The target was the ParE toxin of the parDE type II toxin-antitoxin system from Pseudomonadota.

Target sequence: MLLLRKDAEADIRSAFKWYEHQKKGLGRVFIAEIDRVITSVEEQPELYAEVFGSVRRALSRRFPYAVYFVRRDLHVIILGVLHQRRHPAVWQKRF

Starting nanobody, numbered sequentially along the chain: EVQLVESGGGLVRAGGSLRLSCAASLRPAEFSLYSMGWFRQDPGKEREFVAAIYIVRGKASYPDSVKGRFTISKDNARNAVYLQMNNLKPEDTAVYYCAVLGLLRTDRESADYWGQGTQVTVSS

The two are predicted to dock like this:
């Protein structure tokens, strides 16, 4: 079961708006890529290394963004969707 | 805030068809961020999930009770979703609600925003 935290939803919405402002339609391409990464995370979460405690990271191939998540019981919880250049302290304090 | 306006309900004989429409008051760019769906409710019962569509991919999902008979679709230009209901049965009689389910693909069968509902009555 896949769940998005409010922080992750806000991350996605902010990135979408930014890319859409850069070029009409680019936000939709970004969303499709993030959805692809999230689908892979849900299907095979163990393929992604833990980067901070139990938090795992999945990198987007097409955009400089990473998906941060944890597994809890039968759930995959998406904690954040952040630019790869963000300092780790910025997202670590969410956990 | 999102306003949802349903239309297309009515009375139809068993075996017939109806097409429901739902227009959303969203900015056009933001429509593709969401999953939307349809629920139905008999008086005195809980709302029942009927169909969902993940807007960005156009991917639909249905419970077994309507699978093969109902089809959800979208129109990005009109910020609208549709429910095509075929081979209707008396047990499909209900108030049908359009809903915004949440951002992106979600396994939630609950909604952030609801429409006012449209009555569908299937006579035997």
């Amino acid at each position: 079961m896949l769940l998005l935290r409010k922080d992750a939803e806000a991350d996605i919405r902010s990135a979408f708006k930014w890319y859409e402002h850069q070029k009409k339609g680019l936000g939709r391409v970004f969303i499709a890529e993030i959805d692809r990464v999230i689908t892979s995370v849900e299907e095979q979460p163990e393929l992604y290394a833990e980067v901070f405690g139990s938090v795992r990271r999945a990198l987007s191939r097409r955009f400089p963004y990473a998906v941060y998540f944890v597994r809890r019981d039968l759930h995959v919880i998406i904690l954040g969707v952040l630019h790869q250049r963000r300092h780790p302290a910025v997202w670590q304090k969410r956990f | 805030e999102v306003q949802l306006v349903e239309s297309g309900g009515g009375l139809v004989r068993a075996g017939g068809s109806l097409r429901l429409s739902c227009a959303a008051s969203l900015r056009p760019a933001e429509f593709s961020l969401y999953s939307m769906g349809w629920f139905r409710q008999d008086p005195g019962k809980e709302r029942e999930f009927v169909a969902a569509i993940y807007i960005v991919r156009g991917k639909a999902s249905y419970p077994d009770s309507v699978k093969g008979r109902f089809t959800i679709s979208k129109d990005n230009a009109r910020n609208a979703v549709y429910l095509q209901m075929n081979n209707l049965k008396p047990e499909d009689t209900a108030v049908y609600y359009c809903a915004v389910l949440g951002l992106l693909r979600t396994d939630r069968e609950s909604a952030d925003y609801w429409g006012q509902g449209t009555q569908v009555t299937v006579s035997s």

All structures and effects were computed rather than measured, with each effect taken from a comparison of predicted interfaces.

## Variant 1: position 108

The first variant changed the binder's arginine 108 to proline, in CDR3, and was predicted to bind worse than the starting design. Arg108 had made no steady contact with the target, yet the variant could not be placed reliably. Proline restricts the backbone and may have disturbed the loop. The starting design was retained.

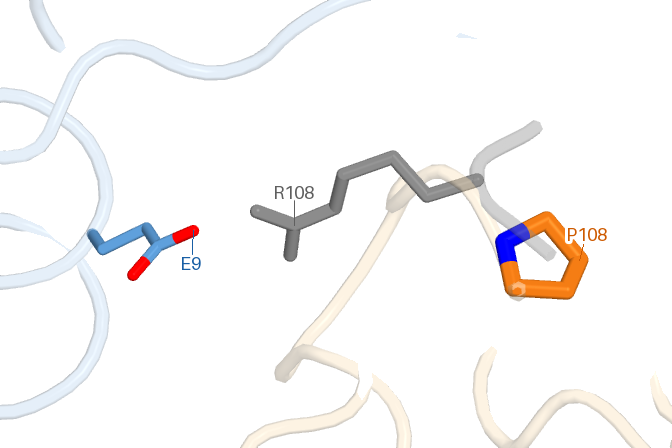
Arginine 108 to proline, overlaid on the earlier pose, with the old side chain in gray, the new one in orange and the target's Glu9 in blue. Throughout, dashed lines are the polar contacts of just the one model drawn; the text counts only contacts that most of the models share.

## Variant 2: position 104

Changing leucine 104 to lysine, also in CDR3, had a strongly negative predicted effect. The leucine had rested against the target's Ile31, whereas the lysine variant had no dependable pose. A charged group was probably a poor partner for this nonpolar surface.

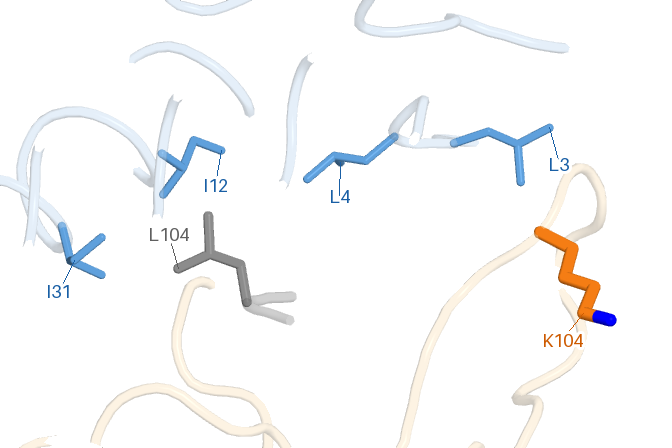
Leucine 104 to lysine, overlaid on the earlier pose, with the target's Leu3, Leu4, Ile12 and Ile31.

## Variant 3: position 107

With aspartate 107 changed to phenylalanine in CDR3, the nanobody was predicted to bind worse. The aspartate had lain near the target's Glu42, a potentially repulsive pairing, but replacing it with a bulky ring left the binding position uncertain. The contacts did not explain the loss.

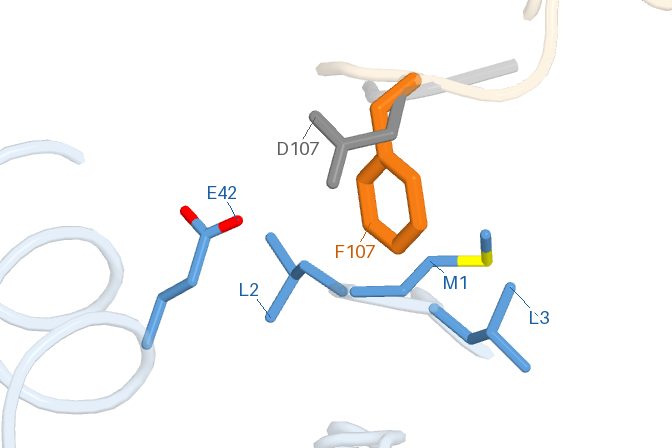
Aspartate 107 to phenylalanine, with the target's Met1, Leu2, Leu3 and Glu42.

## Variant 4: positions 32, 104 and 105

This variant combined serine 32 to aspartate in CDR1 with leucine 104 to tyrosine and arginine 105 to threonine in CDR3. It was predicted to bind far better and became the best design so far.

The pose shifted. Where Ser32 had only grazed the target's Phe16, Asp32 formed a salt bridge with the target's Arg28. Tyr104 exchanged the leucine's contact with Ile31 for packing against the target's Leu2, Asp35 and Ile38, and hydrogen-bonded to Asp35. Thr105 gave up the arginine's salt bridge to the target's Glu42 and found no steady partner.

Elsewhere, the binder's Leu33 gained packing and a backbone hydrogen bond with the target's Arg13, and the binder's Val56 met the target's Asp35 as Tyr54 lost hold of it. Because the substitutions arrived together, this comparison could credit none individually.

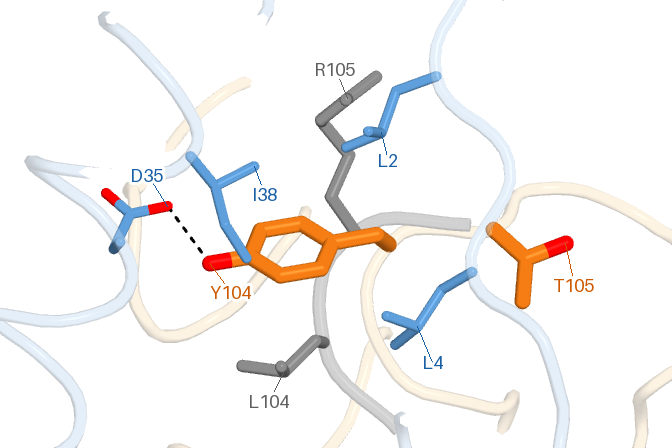
Leucine 104 to tyrosine and arginine 105 to threonine, with the old binder overlaid on the new pose beside the target's Leu2, Leu4, Asp35 and Ile38.

## Variant 5: position 103

The predicted effect of leucine 103 to glycine, in CDR3, was strongly negative. Leu103 had nestled among the target's Leu4, Glu9, Ile12 and Ile31, with a backbone hydrogen bond to Glu9. No convincing pose emerged with glycine, which presumably both emptied this largely nonpolar site and loosened the loop.

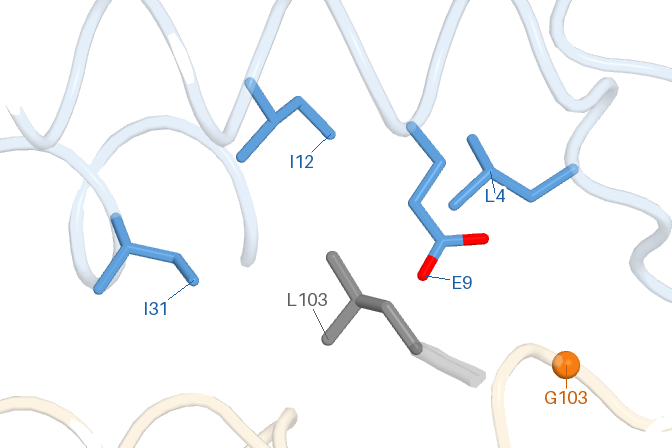
Leucine 103 to glycine, overlaid on the earlier pose, with the target's Leu4, Glu9, Ile12 and Ile31.

## Variant 6: position 54

A variant with tyrosine 54 changed to isoleucine, in CDR2, was predicted to bind better and became the best design so far. Neither side chain touched the target consistently, so the benefit was probably indirect. The binder's Tyr34 gained a hydrogen bond to the target's Arg13, while the binder's Leu103 lost contact with the target's Ile31.

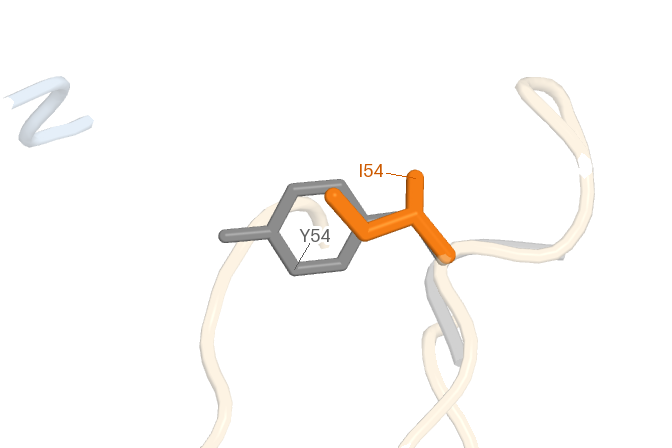
Tyrosine 54 to isoleucine, with no target residue close enough to be drawn.

## Variant 7: position 102

Changing glycine 102 to arginine, in CDR3, had a positive predicted effect, and the substitution was carried forward. Glycine had scarcely reached the target's Glu9. The long, positively charged arginine formed a salt bridge with it and hydrogen-bonded to the backbone of the target's Leu4.

The binder's Val56 also gained contact with the target's Ala32. These additions apparently outweighed the loss of the binder's Leu33 backbone bond to Arg13 and of its Leu103 contacts with Glu9.

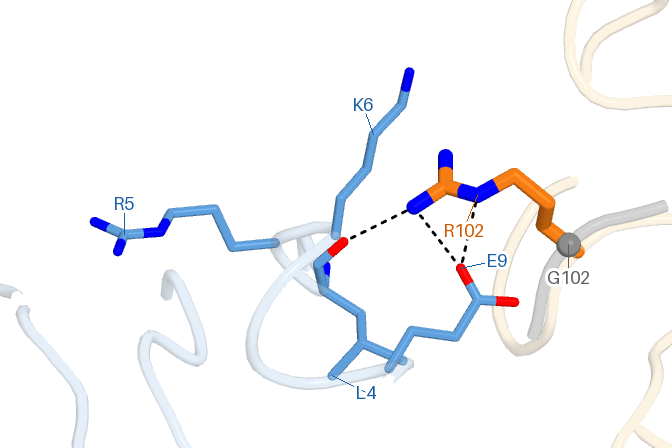
Glycine 102 to arginine, with the target's Leu4, Arg5, Lys6 and Glu9.

## Variant 8: position 56

After valine 56 was changed to leucine in CDR2, the nanobody was predicted to bind worse than the best design so far. Valine had fitted against the target's Ile31, Ala32 and Asp35, but leucine missed Ala32. Although the binder's Leu33 regained its backbone bond to the target's Arg13, the compact valine seemed better matched to this helix surface.

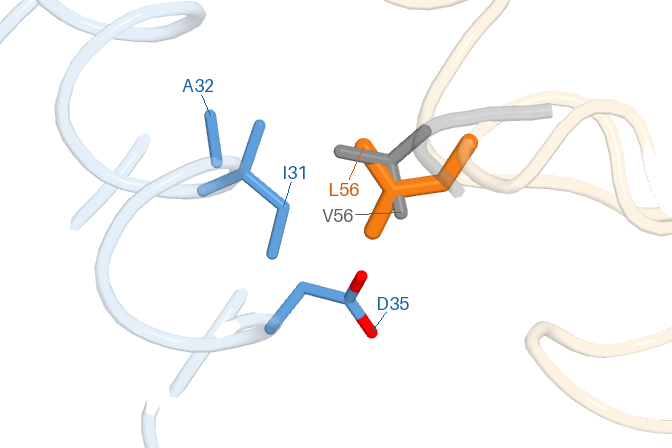
Valine 56 to leucine, with the target's Ile31, Ala32 and Asp35.

## Variant 9: position 104

Tyrosine 104 to methionine gave a large negative predicted effect. In the best design so far, the tyrosine lay against the target's Leu2, Leu4, Asp35 and Ile38 and hydrogen-bonded to Asp35. Methionine touched only Ile31 and Asp35, without the hydrogen bond. Added packing by the binder's Leu103 on the target's Glu9 and Ile12 evidently did not compensate.

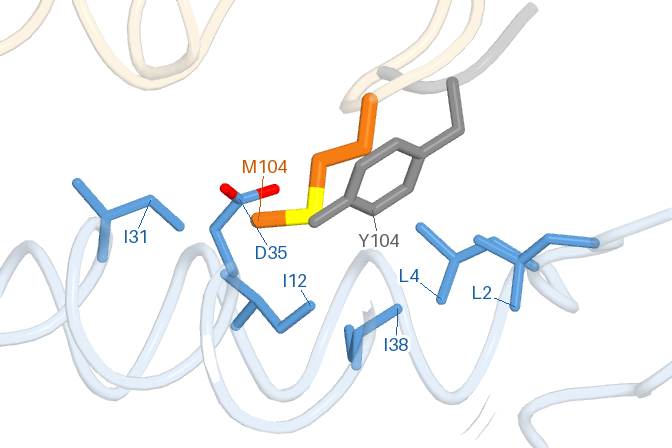
Tyrosine 104 to methionine, with the target's Leu2, Leu4, Ile12, Ile31, Asp35 and Ile38.

## Variant 10: position 104

The variant carrying tyrosine 104 to isoleucine was predicted to bind far worse. The shorter, branched side chain reached only the target's Ile31, abandoning all the tyrosine's partners. The binder's Arg57 also lost its salt bridge to the target's Glu42. Hydrophobic character alone appeared insufficient here.

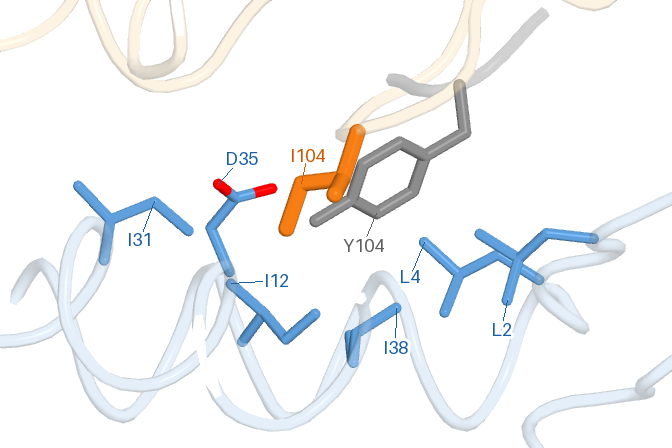
Tyrosine 104 to isoleucine, with the target's Leu2, Leu4, Ile12, Ile31, Asp35 and Ile38.

## Variant 11: position 57

For arginine 57 to tyrosine, in CDR2, the predicted effect was strongly negative. Arg57 had lain against the target's Asp35, formed salt bridges with Asp35 and Glu42, and hydrogen-bonded to Thr39. The tyrosine variant settled into no reliable pose, suggesting that a rigid, neutral ring suited this acidic patch poorly.

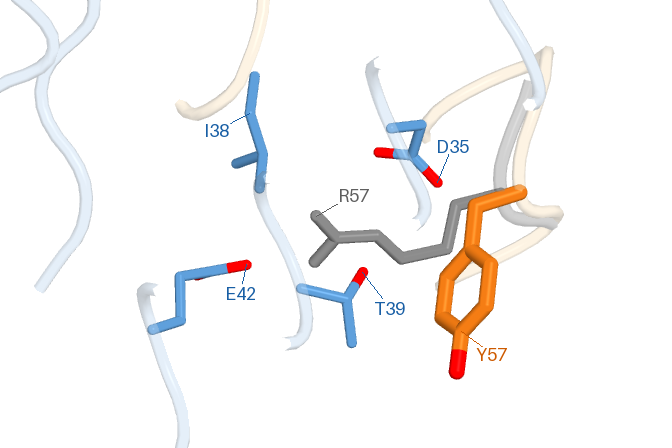
Arginine 57 to tyrosine, overlaid on the earlier pose, with the target's Asp35, Ile38, Thr39 and Glu42.

## Variant 12: position 104

Changing tyrosine 104 to phenylalanine produced a variant predicted to bind far worse. The ring still packed extensively, against the target's Ile12, Ile31, Ile34, Asp35 and Ile38, but it left Leu2 and Leu4 and could not hydrogen-bond to Asp35. The binder's Tyr34 and Arg57 also lost their bonds to the target's Arg13 and Glu42, respectively.

Since phenylalanine lacks only the hydroxyl, that group probably held the ring in its favored position, something extra nonpolar contact could not replace.

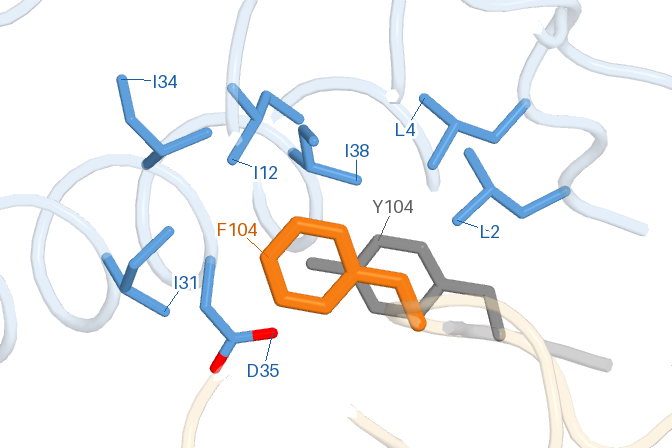
Tyrosine 104 to phenylalanine, with the target's Leu2, Leu4, Ile12, Ile31, Ile34, Asp35 and Ile38.

## Variant 13: position 33

Leucine 33 to aspartate, in CDR1, had a strongly negative predicted effect. Leu33 had packed against the target's Arg13 and Phe16, and with aspartate the complex could not be modelled with confidence. Despite the nearby positive charge, this site seemed to need a nonpolar side chain.

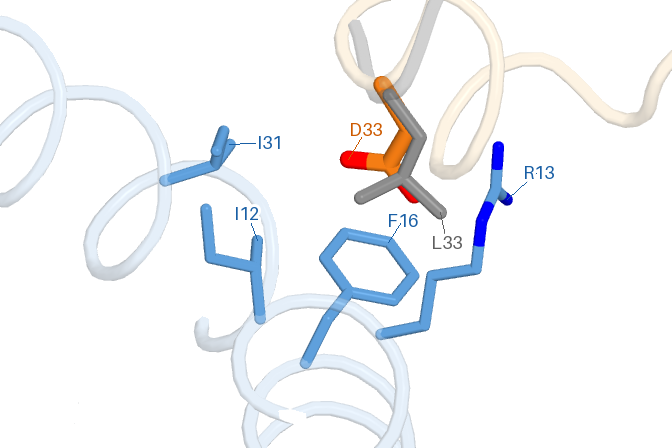
Leucine 33 to aspartate, overlaid on the earlier pose, with the target's Ile12, Arg13, Phe16 and Ile31.

## Variant 14: position 33

With leucine 33 changed to phenylalanine, the nanobody was predicted to bind worse. The ring kept contact with the target's Arg13 and reached Glu9, Ile12 and Ile31, but left Phe16, which the binder's Ala29 now touched. The neighboring Tyr34 stopped packing on the target's Arg13. The larger side chain may have fitted less neatly, though the loss was milder than with aspartate.

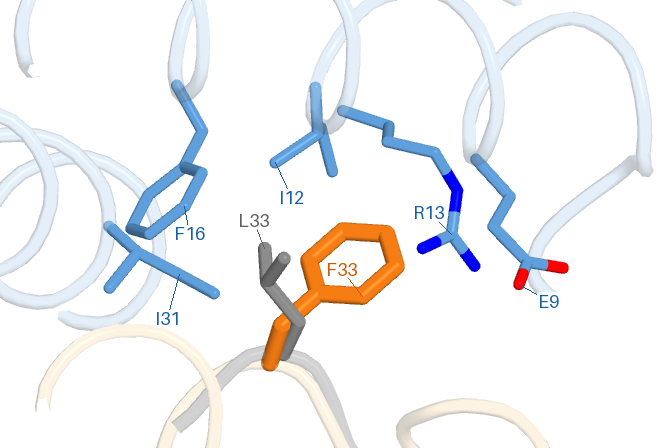
Leucine 33 to phenylalanine, with the target's Glu9, Ile12, Arg13, Phe16 and Ile31.

## Variant 15: position 57

The predicted effect of arginine 57 to asparagine was essentially neutral, and arginine was retained. Asparagine packed against the target's Asp35 and hydrogen-bonded to it, without the salt bridges or the bond to Thr39. A positive charge therefore seemed dispensable, provided a well-placed polar group still engaged Asp35.

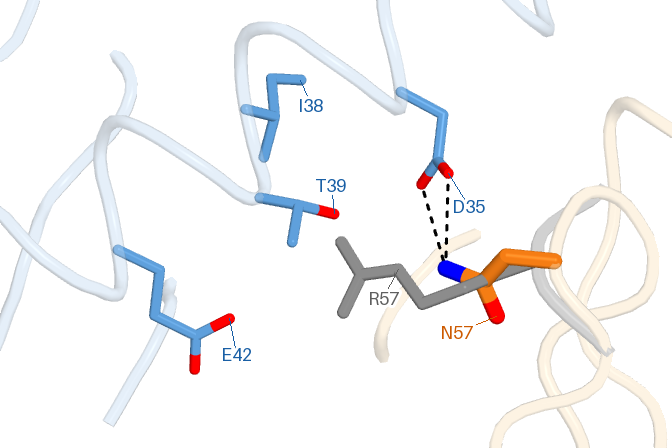
Arginine 57 to asparagine, with the target's Asp35, Ile38, Thr39 and Glu42.

## Variant 16: positions 30, 34 and 57

This variant joined glutamate 30 to leucine and tyrosine 34 to glutamine, both in CDR1, with arginine 57 to glutamine. It was predicted to bind far worse. The original residues had engaged the target's Phe16, Arg13 and the patch around Asp35, respectively. With all of them replaced, no trustworthy pose remained, and the loss could not be assigned to any one substitution.

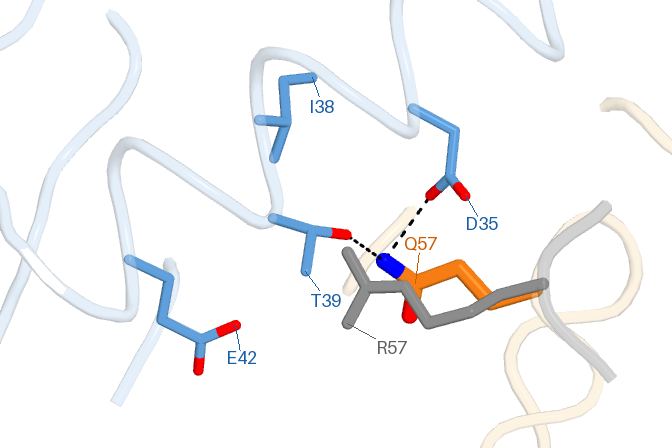
Arginine 57 to glutamine, with the target's Asp35, Ile38, Thr39 and Glu42.

## Variant 17: position 57

Arginine 57 to threonine had a large negative predicted effect. Threonine touched the target's Asp35 but, unlike arginine or asparagine, formed no polar bond to it, perhaps because its hydroxyl sits so near the backbone. The binder's Val56 slipped off the target's Ala32 and Asp35, and a new hydrogen bond from the binder's Lys59 to the target's Thr39 did not make up the difference.

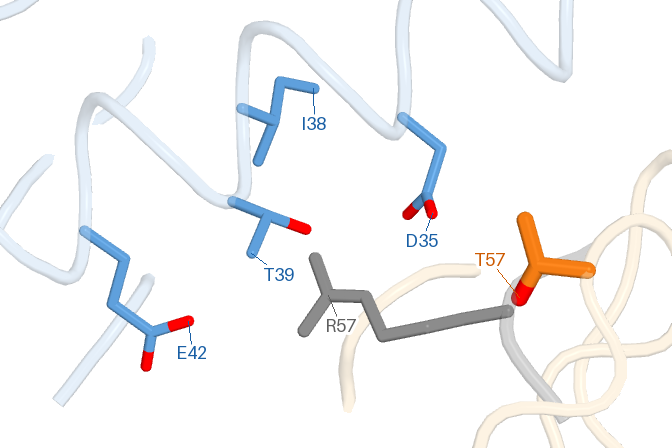
Arginine 57 to threonine, with the target's Asp35, Ile38, Thr39 and Glu42.

## Variant 18: position 104

A variant changing tyrosine 104 to valine was predicted to bind far worse. Its position on the target was unresolved. Valine was probably too short to span the target's Leu2, Leu4 and Ile38, and it had no hydroxyl to offer Asp35.

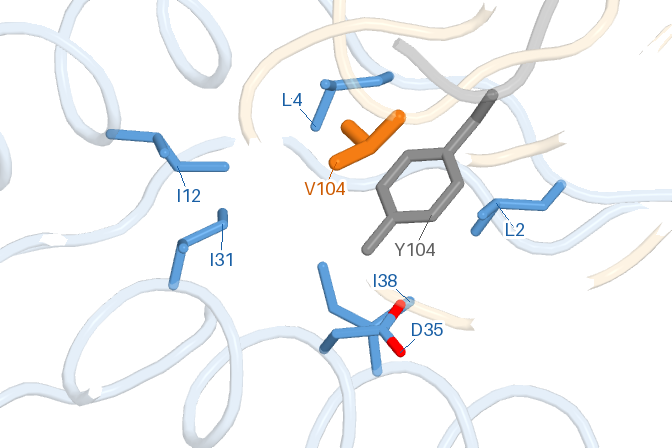
Tyrosine 104 to valine, overlaid on the earlier pose, with the target's Leu2, Leu4, Ile12, Ile31, Asp35 and Ile38.

## Variant 19: position 34

The predicted effect of tyrosine 34 to leucine was negative. The tyrosine had both leaned on the target's Arg13 and hydrogen-bonded to it, whereas leucine made no lasting contact. The binder's Leu33 recovered its backbone bond to Arg13, but this apparently could not replace the ring and hydroxyl.

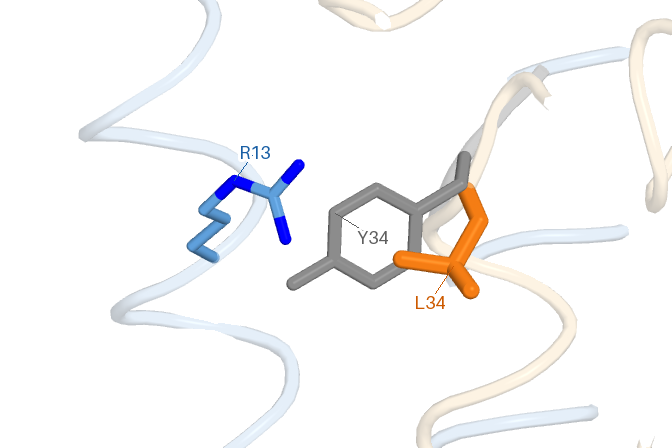
Tyrosine 34 to leucine, with the target's Arg13.

## What the target favored

The best design overall was variant 7, which carried serine 32 to aspartate, tyrosine 54 to isoleucine, glycine 102 to arginine, leucine 104 to tyrosine and arginine 105 to threonine. Its interface was modelled with confidence, and it was predicted to bind far better than the starting design.

Final sequence: EVQLVESGGGLVRAGGSLRLSCAASLRPAEFDLYSMGWFRQDPGKEREFVAAIIIVRGKASYPDSVKGRFTISKDNARNAVYLQMNNLKPEDTAVYYCAVLRLYTTDRESADYWGQGTQVTVSS

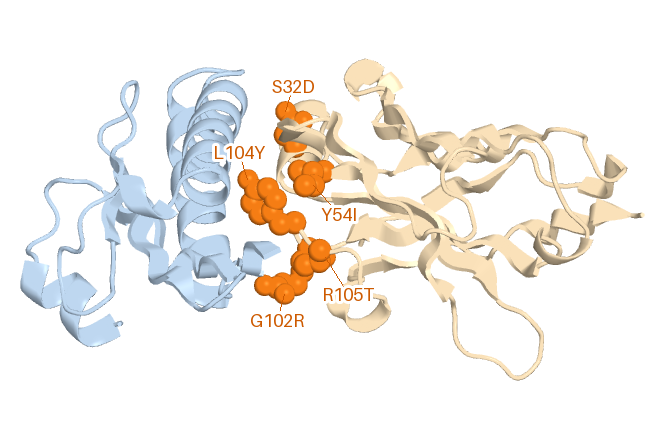
The whole final complex, with the target in pale blue, the binder in pale orange and side chains that differ from the start as orange spheres.

In CDR3, the predictions favored tyrosine at binder position 104, with its ring against the target's Leu2, Leu4 and Ile38 and its hydroxyl at Asp35. Beside it they favored leucine at 103, against the target's Leu4, and arginine at 102, paired with the target's Glu9.

In CDR2, they favored a compact valine at 56 and either arginine or asparagine at 57 to bond with the target's Asp35. Isoleucine was preferred to tyrosine at 54, without steady contact. In CDR1, they favored leucine at 33 and tyrosine at 34 on the target's Arg13 and Phe16 surface. The binder's Asp32 complemented the target's Arg28, although its contribution was never isolated.

The predictions argued against charge at binder positions 33 and 104, glycine at 103, proline at 108, phenylalanine at 107 and extra bulk at 33 or 56. Above all, they disfavored replacements at 57 and 104 that gave up the polar bonds to the target's Asp35.